# Varying a nanobody against a short chain dehydrogenase

The starting design was a nanobody modelled with all three CDR loops against a short chain dehydrogenase from leotiomyceta.

Target: MPMKRFQLMQSVNPEGLYGCVQACLPYLQQNESGRGRIITISPLIYSRCLRGKTAYAMGKSGMSALTMGLAMDFERERRTDMAITSLWPAAAIDSAATQGPQTDRSQLRVPTIFSDAVLAILKAPANVVNGHCLLDEDFLRDHAGIHDFTKYALVSGTTPRRIMPAKKPDLTVEEQADEGTRMDSTQIRAAKL

Starting nanobody: EVQLLESGGGEVQPGGSLRLSCAASGFTFSDYAMHWYRQAPGKQREWVSTINYDGDTHYAESVKGRFTISRDNAKNTLYLQMSSLRAEDTAVYYCARLGHYLRLGDVWGQGTLVTVKP

The predicted pose of the binder on its target:
């Protein structure tokens, strides 16, 4: 992939998201309900989405990093009604991205599983969804009580396979005293820790 | 510290009833969906029932009509009312608050044993 095309992909996905968040966040924080929500369309970083799609996956992973980082800022600033959440399909969804001639349509879900997950996220309390990198199926199962997903198969009678991990690794790490300090590395000559 | 503590297990005759409780602490209980799971000896752990943060309830087909999940948010307590118990309901019952790996780990209780005598 040419460097210029790689740079364009990064400017559209992670840089574009950053710009949109920066422009919109003041208005989200000032709304009357106090319930600002941002949903990013980005995957778990250890998924198989990297194969043959490295530049794309780098950009999408950056969007998930932004999600987690901004969520931590909301928590430290005690913005308890704000949430930012990433969402990705657990199995492939019928969309423009899956319209290739090699696509096995028996392995696709209808888009309504994703929109149902978006609605469930918007209804959930902020602390339930803030900073999570969610899968549509898993959130619907674990937080909305949906356990039968056969209605979401694009082709009736099929069972689209998962393309994302089903197990939830424990990634908890003790917070360090200097976490949450915002740093501009271009301005910090003697930054410690 | 987030903790879940089940109680109310015991021995019961077929057709009998038990009420399980799960005391929750260390988190805002009312904000989360809460679950019951069970694990029979030599079997995989299986989902039994869920109550969402808005009060909606869901049940595994094997227990629908016999089990009732409920919550008391003022007491931070989850309940499972079990009736018409069968030998196949014999298991260790766990309450759970499920999460996602990055920011919210799964929390499980230690379990309470329910034995339905043959």
């Amino acid at each position: 992939m040419p460097m210029k095309r790689f740079q364009l992909m990064q400017s559209v996905n992670p840089e574009g998201l950053y710009g949109c968040v920066q422009a919109c966040l003041p208005y989200l924080q000032q709304n009357e309900s106090g319930r600002g929500r941002i949903i990013t369309i980005s995957p778990l970083i250890y998924s198989r989405c990297l194969r043959g799609k490295t530049a794309y996956a780098m950009g999408k992973s950056g969007m998930s990093a932004l999600t987690m980082g901004l969520a931590m800022d909301f928590e430290r600033e005690r913005r308890t009604d704000m949430a930012i959440t990433s969402l990705w399909p657990a199995a492939a969804i019928d969309s423009a991205a899956t319209q290739g001639p090699q696509t096995d349509r028996s392995q696709l879900r209808v888009p309504t599983i994703f929109s149902d997950a978006v609605l469930a996220i918007l209804k959930a309390p902020a602390n339930v969804v803030n900073g999570h990198c969610l899968l549509d199926e898993d959130f619907l199962r674990d937080h909305a009580g949906i356990h039968d997903f056969t209605k979401y198969a694009l082709v009736s009678g099929t069972t689209p396979r998962r393309i994302m991990p089903a197990k939830k690794p424990d990634l908890t790490v003790e917070e360090q005293a200097d976490e949450g300090t915002r740093m501009d590395s271009t301005q910090i000559r003697a930054a410690k820790l | 510290e987030v903790q879940l503590l089940e109680s109310g297990g015991g021995e019961v005759q077929p057709g009998g009833s038990l009420r399980l409780s799960c005391a929750a602490s260390g988190f805002t209980f009312s904000d989360y969906a809460m679950h019951w799971y069970r694990q029979a000896p030599g079997k995989q752990r299986e989902w039994v029932s869920t109550i969402n943060y808005d009060g909606d309830t869901h049940y595994a087909e094997s227990v629908k009509g016999r089990f009732t999940i409920s919550r008391d948010n003022a007491k931070n307590t989850l309940y499972l009312q079990m009736s018409s118990l069968r030998a196949e309901d014999t298991a260790v019952y766990y309450c759970a608050r499920l999460g996602h790996y990055l920011r919210l780990g799964d929390v499980w209780g230690q379990g309470t044993l329910v034995t339905v005598k043959p």

CDR1 lay against the target's Pro125, Asn127 and Val128, while CDR2 reached from Ala124 across to His143 and Gly145. CDR3 covered the target strand around His132 and formed salt bridges with Glu75 and Lys168. Numbering is sequential along each chain and follows no antibody scheme.

All structures and outcomes here came from computation, not experiment. Each round tested one mutation against the parent, the best design up to that point.

## Round 1: Tyr32→Leu

Tyr32→Leu underperformed the parent in silico by a wide margin. The CDR1 tyrosine had rested against the target's Val128, and with leucine the nanobody could not be placed reliably. Hydrophobic character alone was apparently no substitute for the ring.

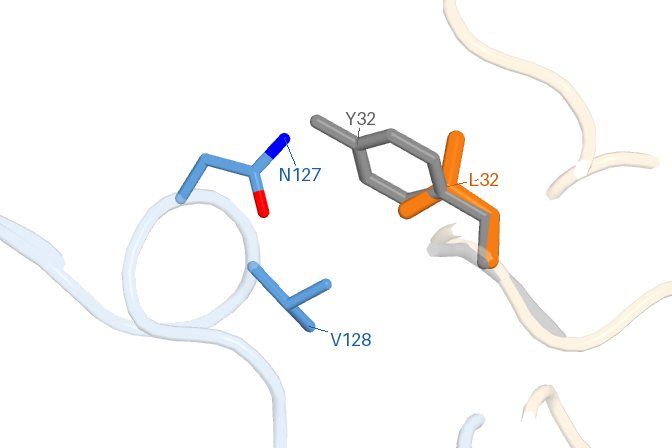
Tyr32→Leu beside target Asn127 and Val128, with the old side chain gray, the new one orange and target residues blue. Dashes in these pictures mark polar contacts in a single prediction; the text goes by what most predictions agree on, which may be fewer bonds.

## Round 2: Asp31→Thr

Asp31→Thr also fell far short. In CDR1, the aspartate had touched the target's Pro125 and hydrogen-bonded to Asn127, whereas the variant had no dependable pose. A carboxylate may suit the Asn127 amide better than threonine's short, branched side chain does.

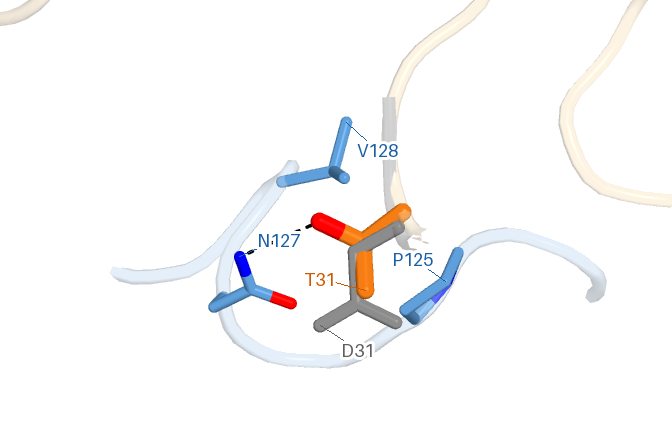
Asp31→Thr near target Pro125, Asn127 and Val128.

## Round 3: Tyr32→Arg

With Tyr32→Arg, the design underperformed heavily in silico. Tyrosine's contact with the target's Val128 gave way to an uncertain placement of the whole nanobody. Since leucine had fared similarly, the flat aromatic shape probably mattered.

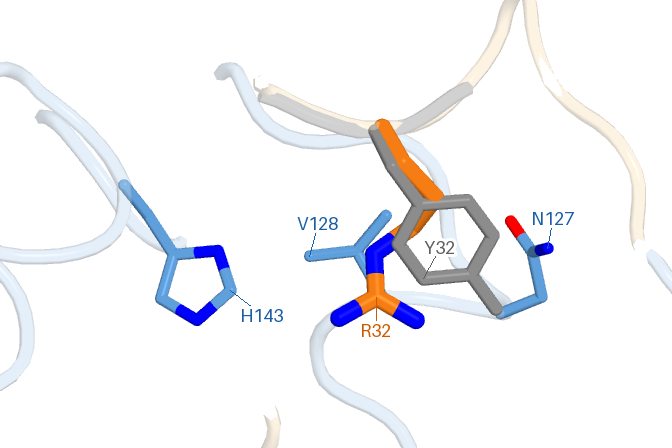
Tyr32→Arg, overlaid on the parent's pose, with target Asn127, Val128 and His143.

## Round 4: Ala33→Leu

Ala33→Leu ranked far below the parent. This CDR1 alanine had set its methyl group against the target's His143, and no convincing complex emerged with leucine. There may have been too little room for a larger side chain.

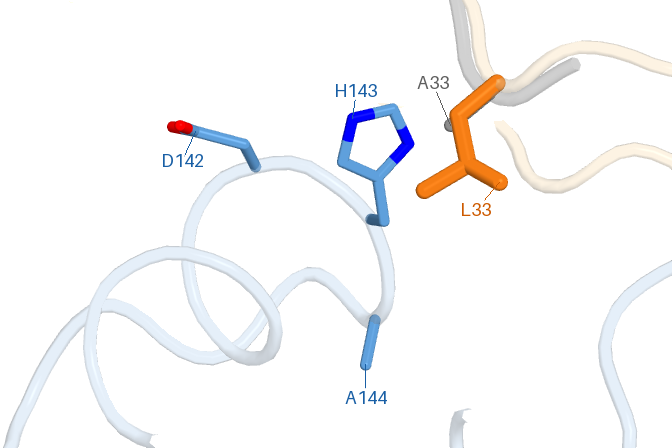
Ala33→Leu beside target Asp142, His143 and Ala144.

## Round 5: His100→Leu

His100→Leu outperformed the parent in silico and was carried forward. The CDR3 histidine had contacted the target's His132 and Leu134. Leucine kept both and added Val128, Phe139 and His143, suggesting that a nonpolar side chain fitted this largely hydrophobic patch better. Elsewhere, the binder's Asp31 lost its packing against target Asn127.

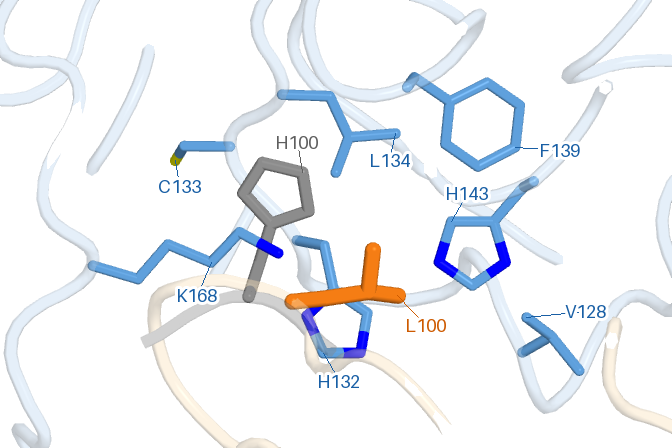
His100→Leu among target Val128, His132, Leu134, Phe139 and His143.

## Round 6: Tyr53→Asp

Against the new parent, Tyr53→Asp underperformed. In that parent, the CDR2 tyrosine lay on the target's Ala124 and Pro125 and hydrogen-bonded to the backbones of Ala120 and Ala124. Aspartate exchanged these for a hydrogen bond to target His143, which apparently did not repay the lost packing.

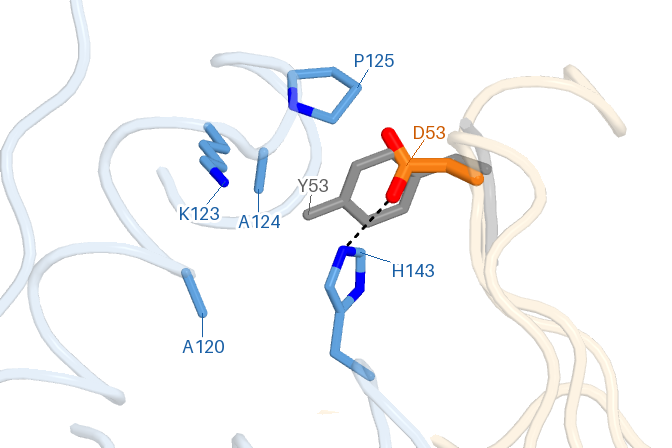
Tyr53→Asp with target Ala120, Ala124, Pro125 and His143.

## Round 7: Thr50→Pro

Thr50→Pro produced a large drop in silico. The CDR2 threonine had sat against the target's Gly145, but the variant's position was unresolved. Proline lacks a backbone NH and restricts the chain, so it may have distorted the strand leading into the loop.

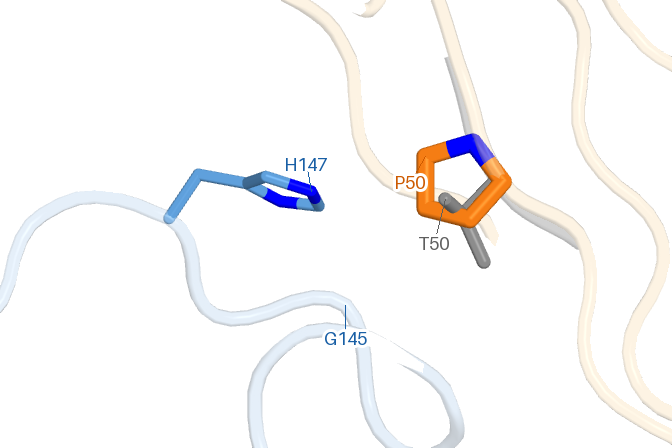
Thr50→Pro near target Gly145 and His147.

## Round 8: Leu100→Gly

Leu100→Gly underperformed the parent. Leucine's broad CDR3 contact shrank to glancing touches on the target's His132, Leu134 and Lys168. The binder's Asp31 and Leu104 regained packing against target Asn127 and His132, respectively, but that seemingly could not offset an emptied hydrophobic patch.

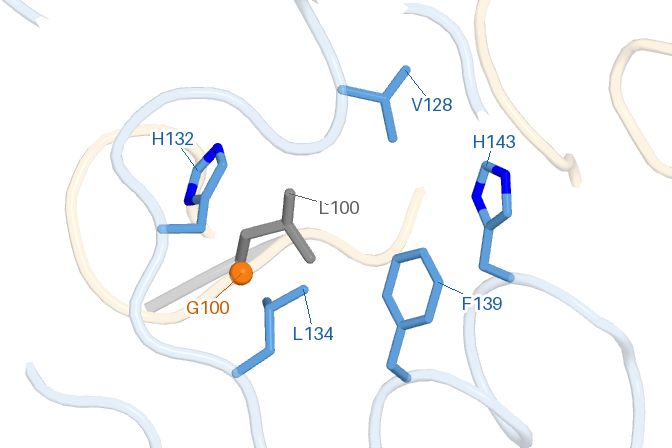
Leu100→Gly among target Val128, His132, Leu134, Phe139 and His143.

## Round 9: Asn52→Trp

The parent far outperformed Asn52→Trp in silico. The CDR2 asparagine had only grazed the target's His143 and Ala144, yet tryptophan left no trustworthy pose. With so little contact to lose, crowding by the large indole was the likelier cause.

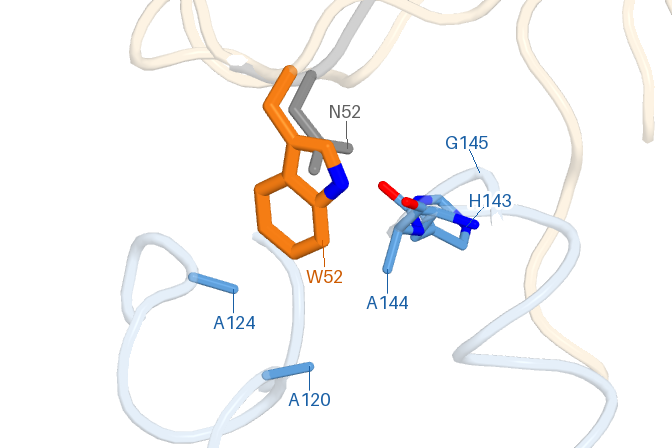
Asn52→Trp near target Ala120, Ala124, His143, Ala144 and Gly145.

## Round 10: Tyr53→Phe

Tyr53→Phe outperformed in silico and joined Leu100 in the parent. Removing the hydroxyl ended the hydrogen bonds to the target backbone, but the ring stayed on Ala124 and Pro125 and also reached Lys123. Nonpolar packing appeared to be what this part of CDR2 chiefly contributed.

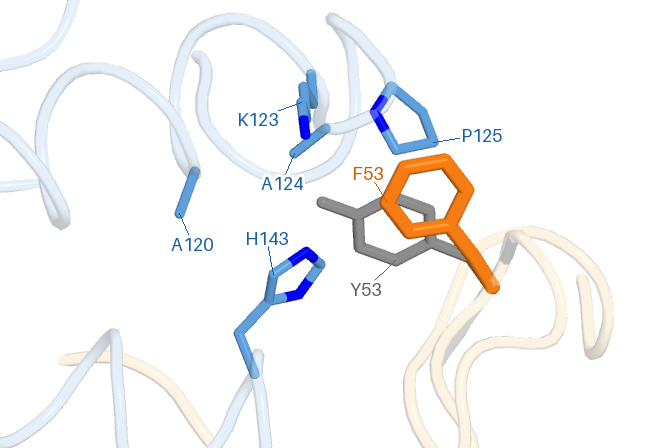
Tyr53→Phe with target Ala120, Lys123, Ala124 and Pro125.

## Round 11: Asp106→Thr

Asp106→Thr underperformed the updated parent. The CDR3 aspartate had formed a salt bridge with the target's Lys168, while neutral threonine made no lasting contact, so the charge probably mattered. The binder's Asp31 also lost target Val128, and its Tyr101 lost both target Leu135 and a hydrogen bond to the Pro165 backbone.

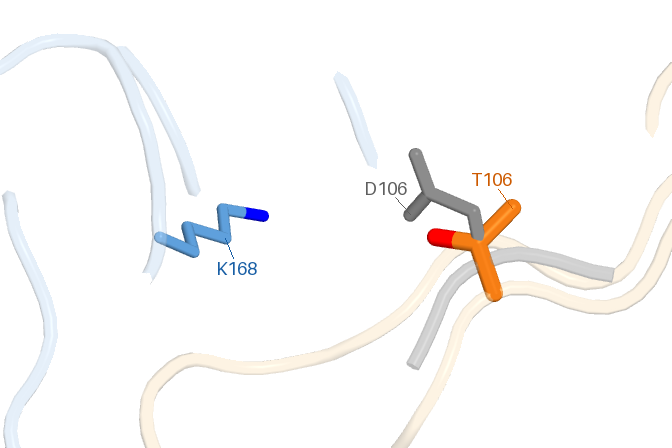
Asp106→Thr and target Lys168.

## Round 12: Asp31→Ile

In silico, Asp31→Ile trailed the parent. Isoleucine preserved the packing against the target's Pro125 and Val128 but could not hydrogen-bond to Asn127. That missing polar link was the most plausible cost.

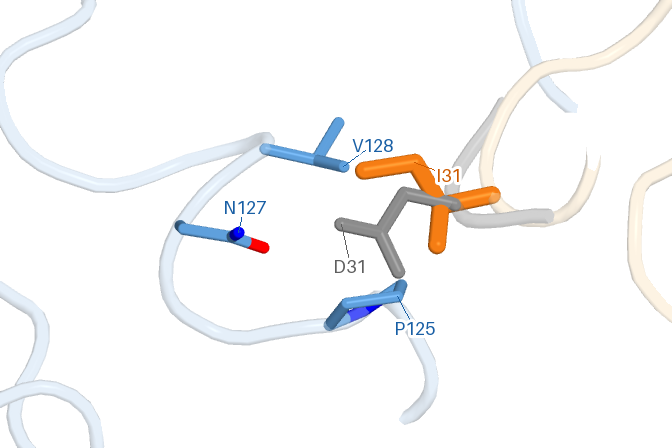
Asp31→Ile beside target Pro125, Asn127 and Val128.

## Round 13: Asp31→Arg

Asp31→Arg underperformed by a wide margin. Where aspartate had bonded to the target's Asn127, the long, positive arginine yielded no reliable complex. Together with threonine and isoleucine, it pointed to a preference for a compact carboxylate.

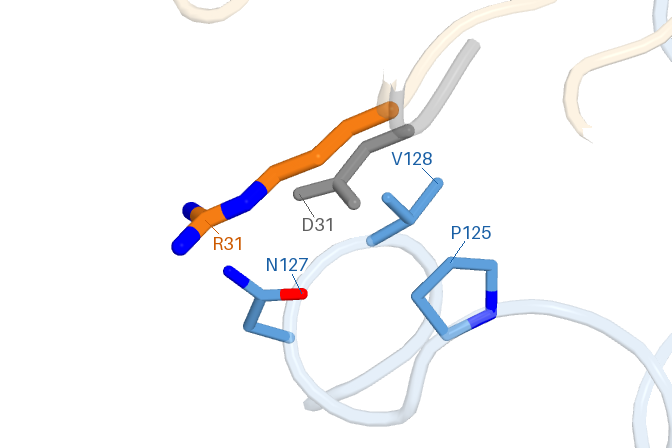
Asp31→Arg with target Pro125, Asn127 and Val128.

## Round 14: Gly99→Thr

A steep fall in silico followed Gly99→Thr. The CDR3 glycine had merely brushed the target's Asp142 and Lys168, and threonine held no stable contact. The binder's Asp31 and Tyr101 lost the same contacts as in round 11, hinting that the loop needed glycine's small size or backbone freedom to seat properly.

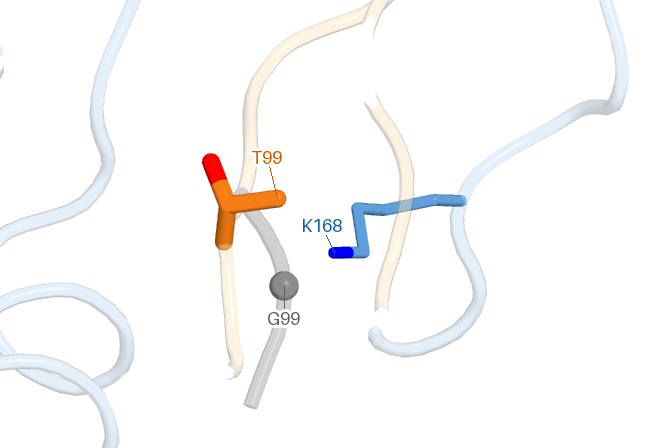
Gly99→Thr near target Lys168.

## Round 15: Arg103→Phe

Arg103→Phe greatly underperformed the parent. The CDR3 arginine had paired with the target's Glu75 and leaned on His132. Phenylalanine met only target Met68, a nonpolar contact that seemed a poor exchange for the salt bridge.

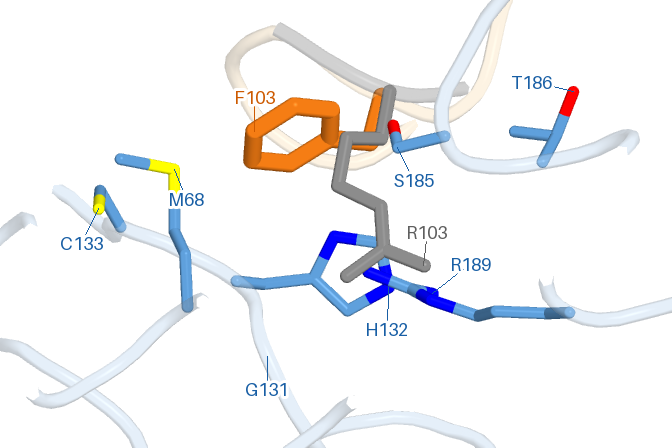
Arg103→Phe near target Met68, Gly131, His132 and Cys133.

## Round 16: Phe53→Ser

Phe53→Ser underperformed in silico. The ring had covered the target's Lys123, Ala124 and Pro125, whereas serine scarcely reached Pro125 and His143. The binder's Leu102 also shifted from target Leu44 to Tyr46. As with aspartate, a small polar group seemed unable to replace the ring.

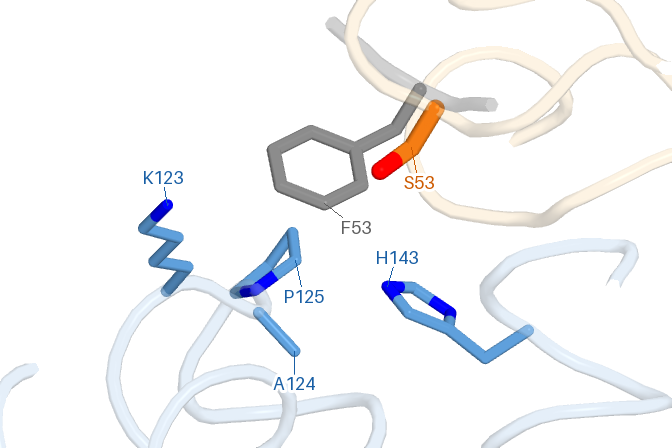
Phe53→Ser with target Lys123, Ala124, Pro125 and His143.

## Round 17: Leu102→Phe

Leu102→Phe roughly matched the parent and was not kept. Both CDR3 residues packed against the target's Leu171 and shared a backbone hydrogen bond with it. Phenylalanine traded target Leu44 and Cys133 for Met68 and a backbone bond to Pro169, so gains and losses may have cancelled.

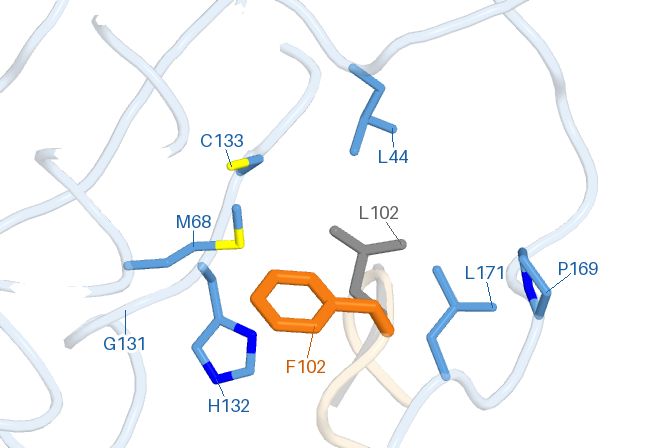
Leu102→Phe among target Leu44, Met68, Cys133, Pro169 and Leu171.

## Round 18: Asn52→Thr

Asn52→Thr outperformed the parent in silico and was retained. Asparagine's faint contact with the target's His143 and Ala144 became definite packing against Ala144. Threonine's compact, methyl-bearing side chain may have fitted a space too tight for tryptophan.

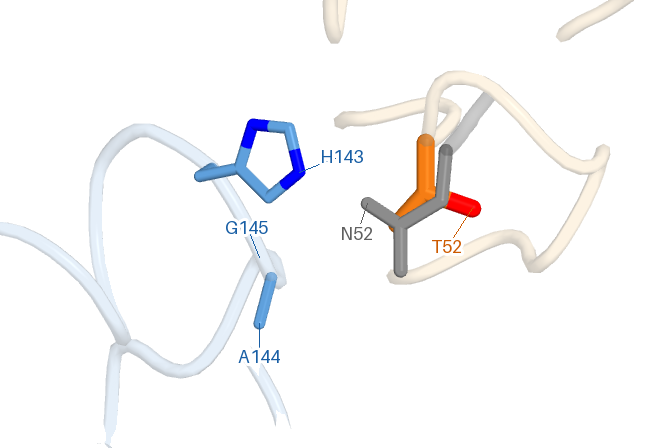
Asn52→Thr beside target His143, Ala144 and Gly145.

## The resulting design: Asn52→Thr, Tyr53→Phe and His100→Leu

The best design combined these three mutations and far outperformed the start in silico, although its predicted interface was only moderately confident.

Final nanobody: EVQLLESGGGEVQPGGSLRLSCAASGFTFSDYAMHWYRQAPGKQREWVSTITFDGDTHYAESVKGRFTISRDNAKNTLYLQMSSLRAEDTAVYYCARLGLYLRLGDVWGQGTLVTVKP

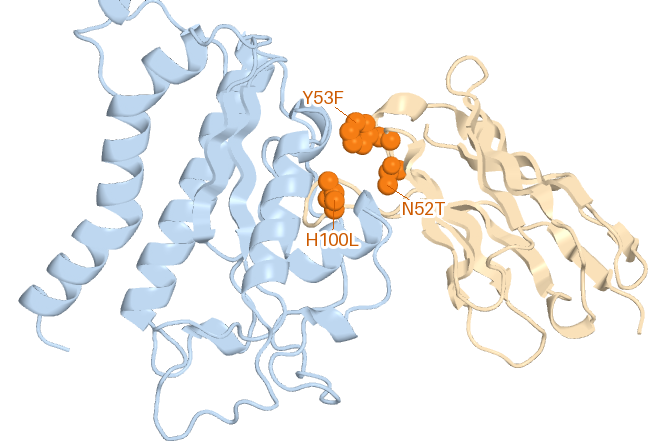
The final complex, with the target pale blue, the nanobody pale orange and the side chains that differ from the start as orange spheres.

## What this target wants from a binder

The predictions favored nonpolar packing at two sites: the binder's Leu100 on the target's Val128, His132, Leu134 and Phe139, and an aromatic ring at binder position 53, preferably phenylalanine, over target Lys123 to Pro125. They also favored the binder's Tyr32 beside target Val128, while position 102 accepted leucine or phenylalanine about equally.

Around that packing, the models preferred three polar pairings: binder Asp31 with target Asn127, binder Arg103 with target Glu75, and binder Asp106 with target Lys168. Every replacement tried at those positions underperformed.

Elsewhere on the binder, compact residues ranked best: Ala33, Thr50, Thr52 and Gly99. The predictions argued against leucine at 33, proline at 50, tryptophan at 52 and threonine at 99, and against stripping away the side chains that covered the target's nonpolar patches.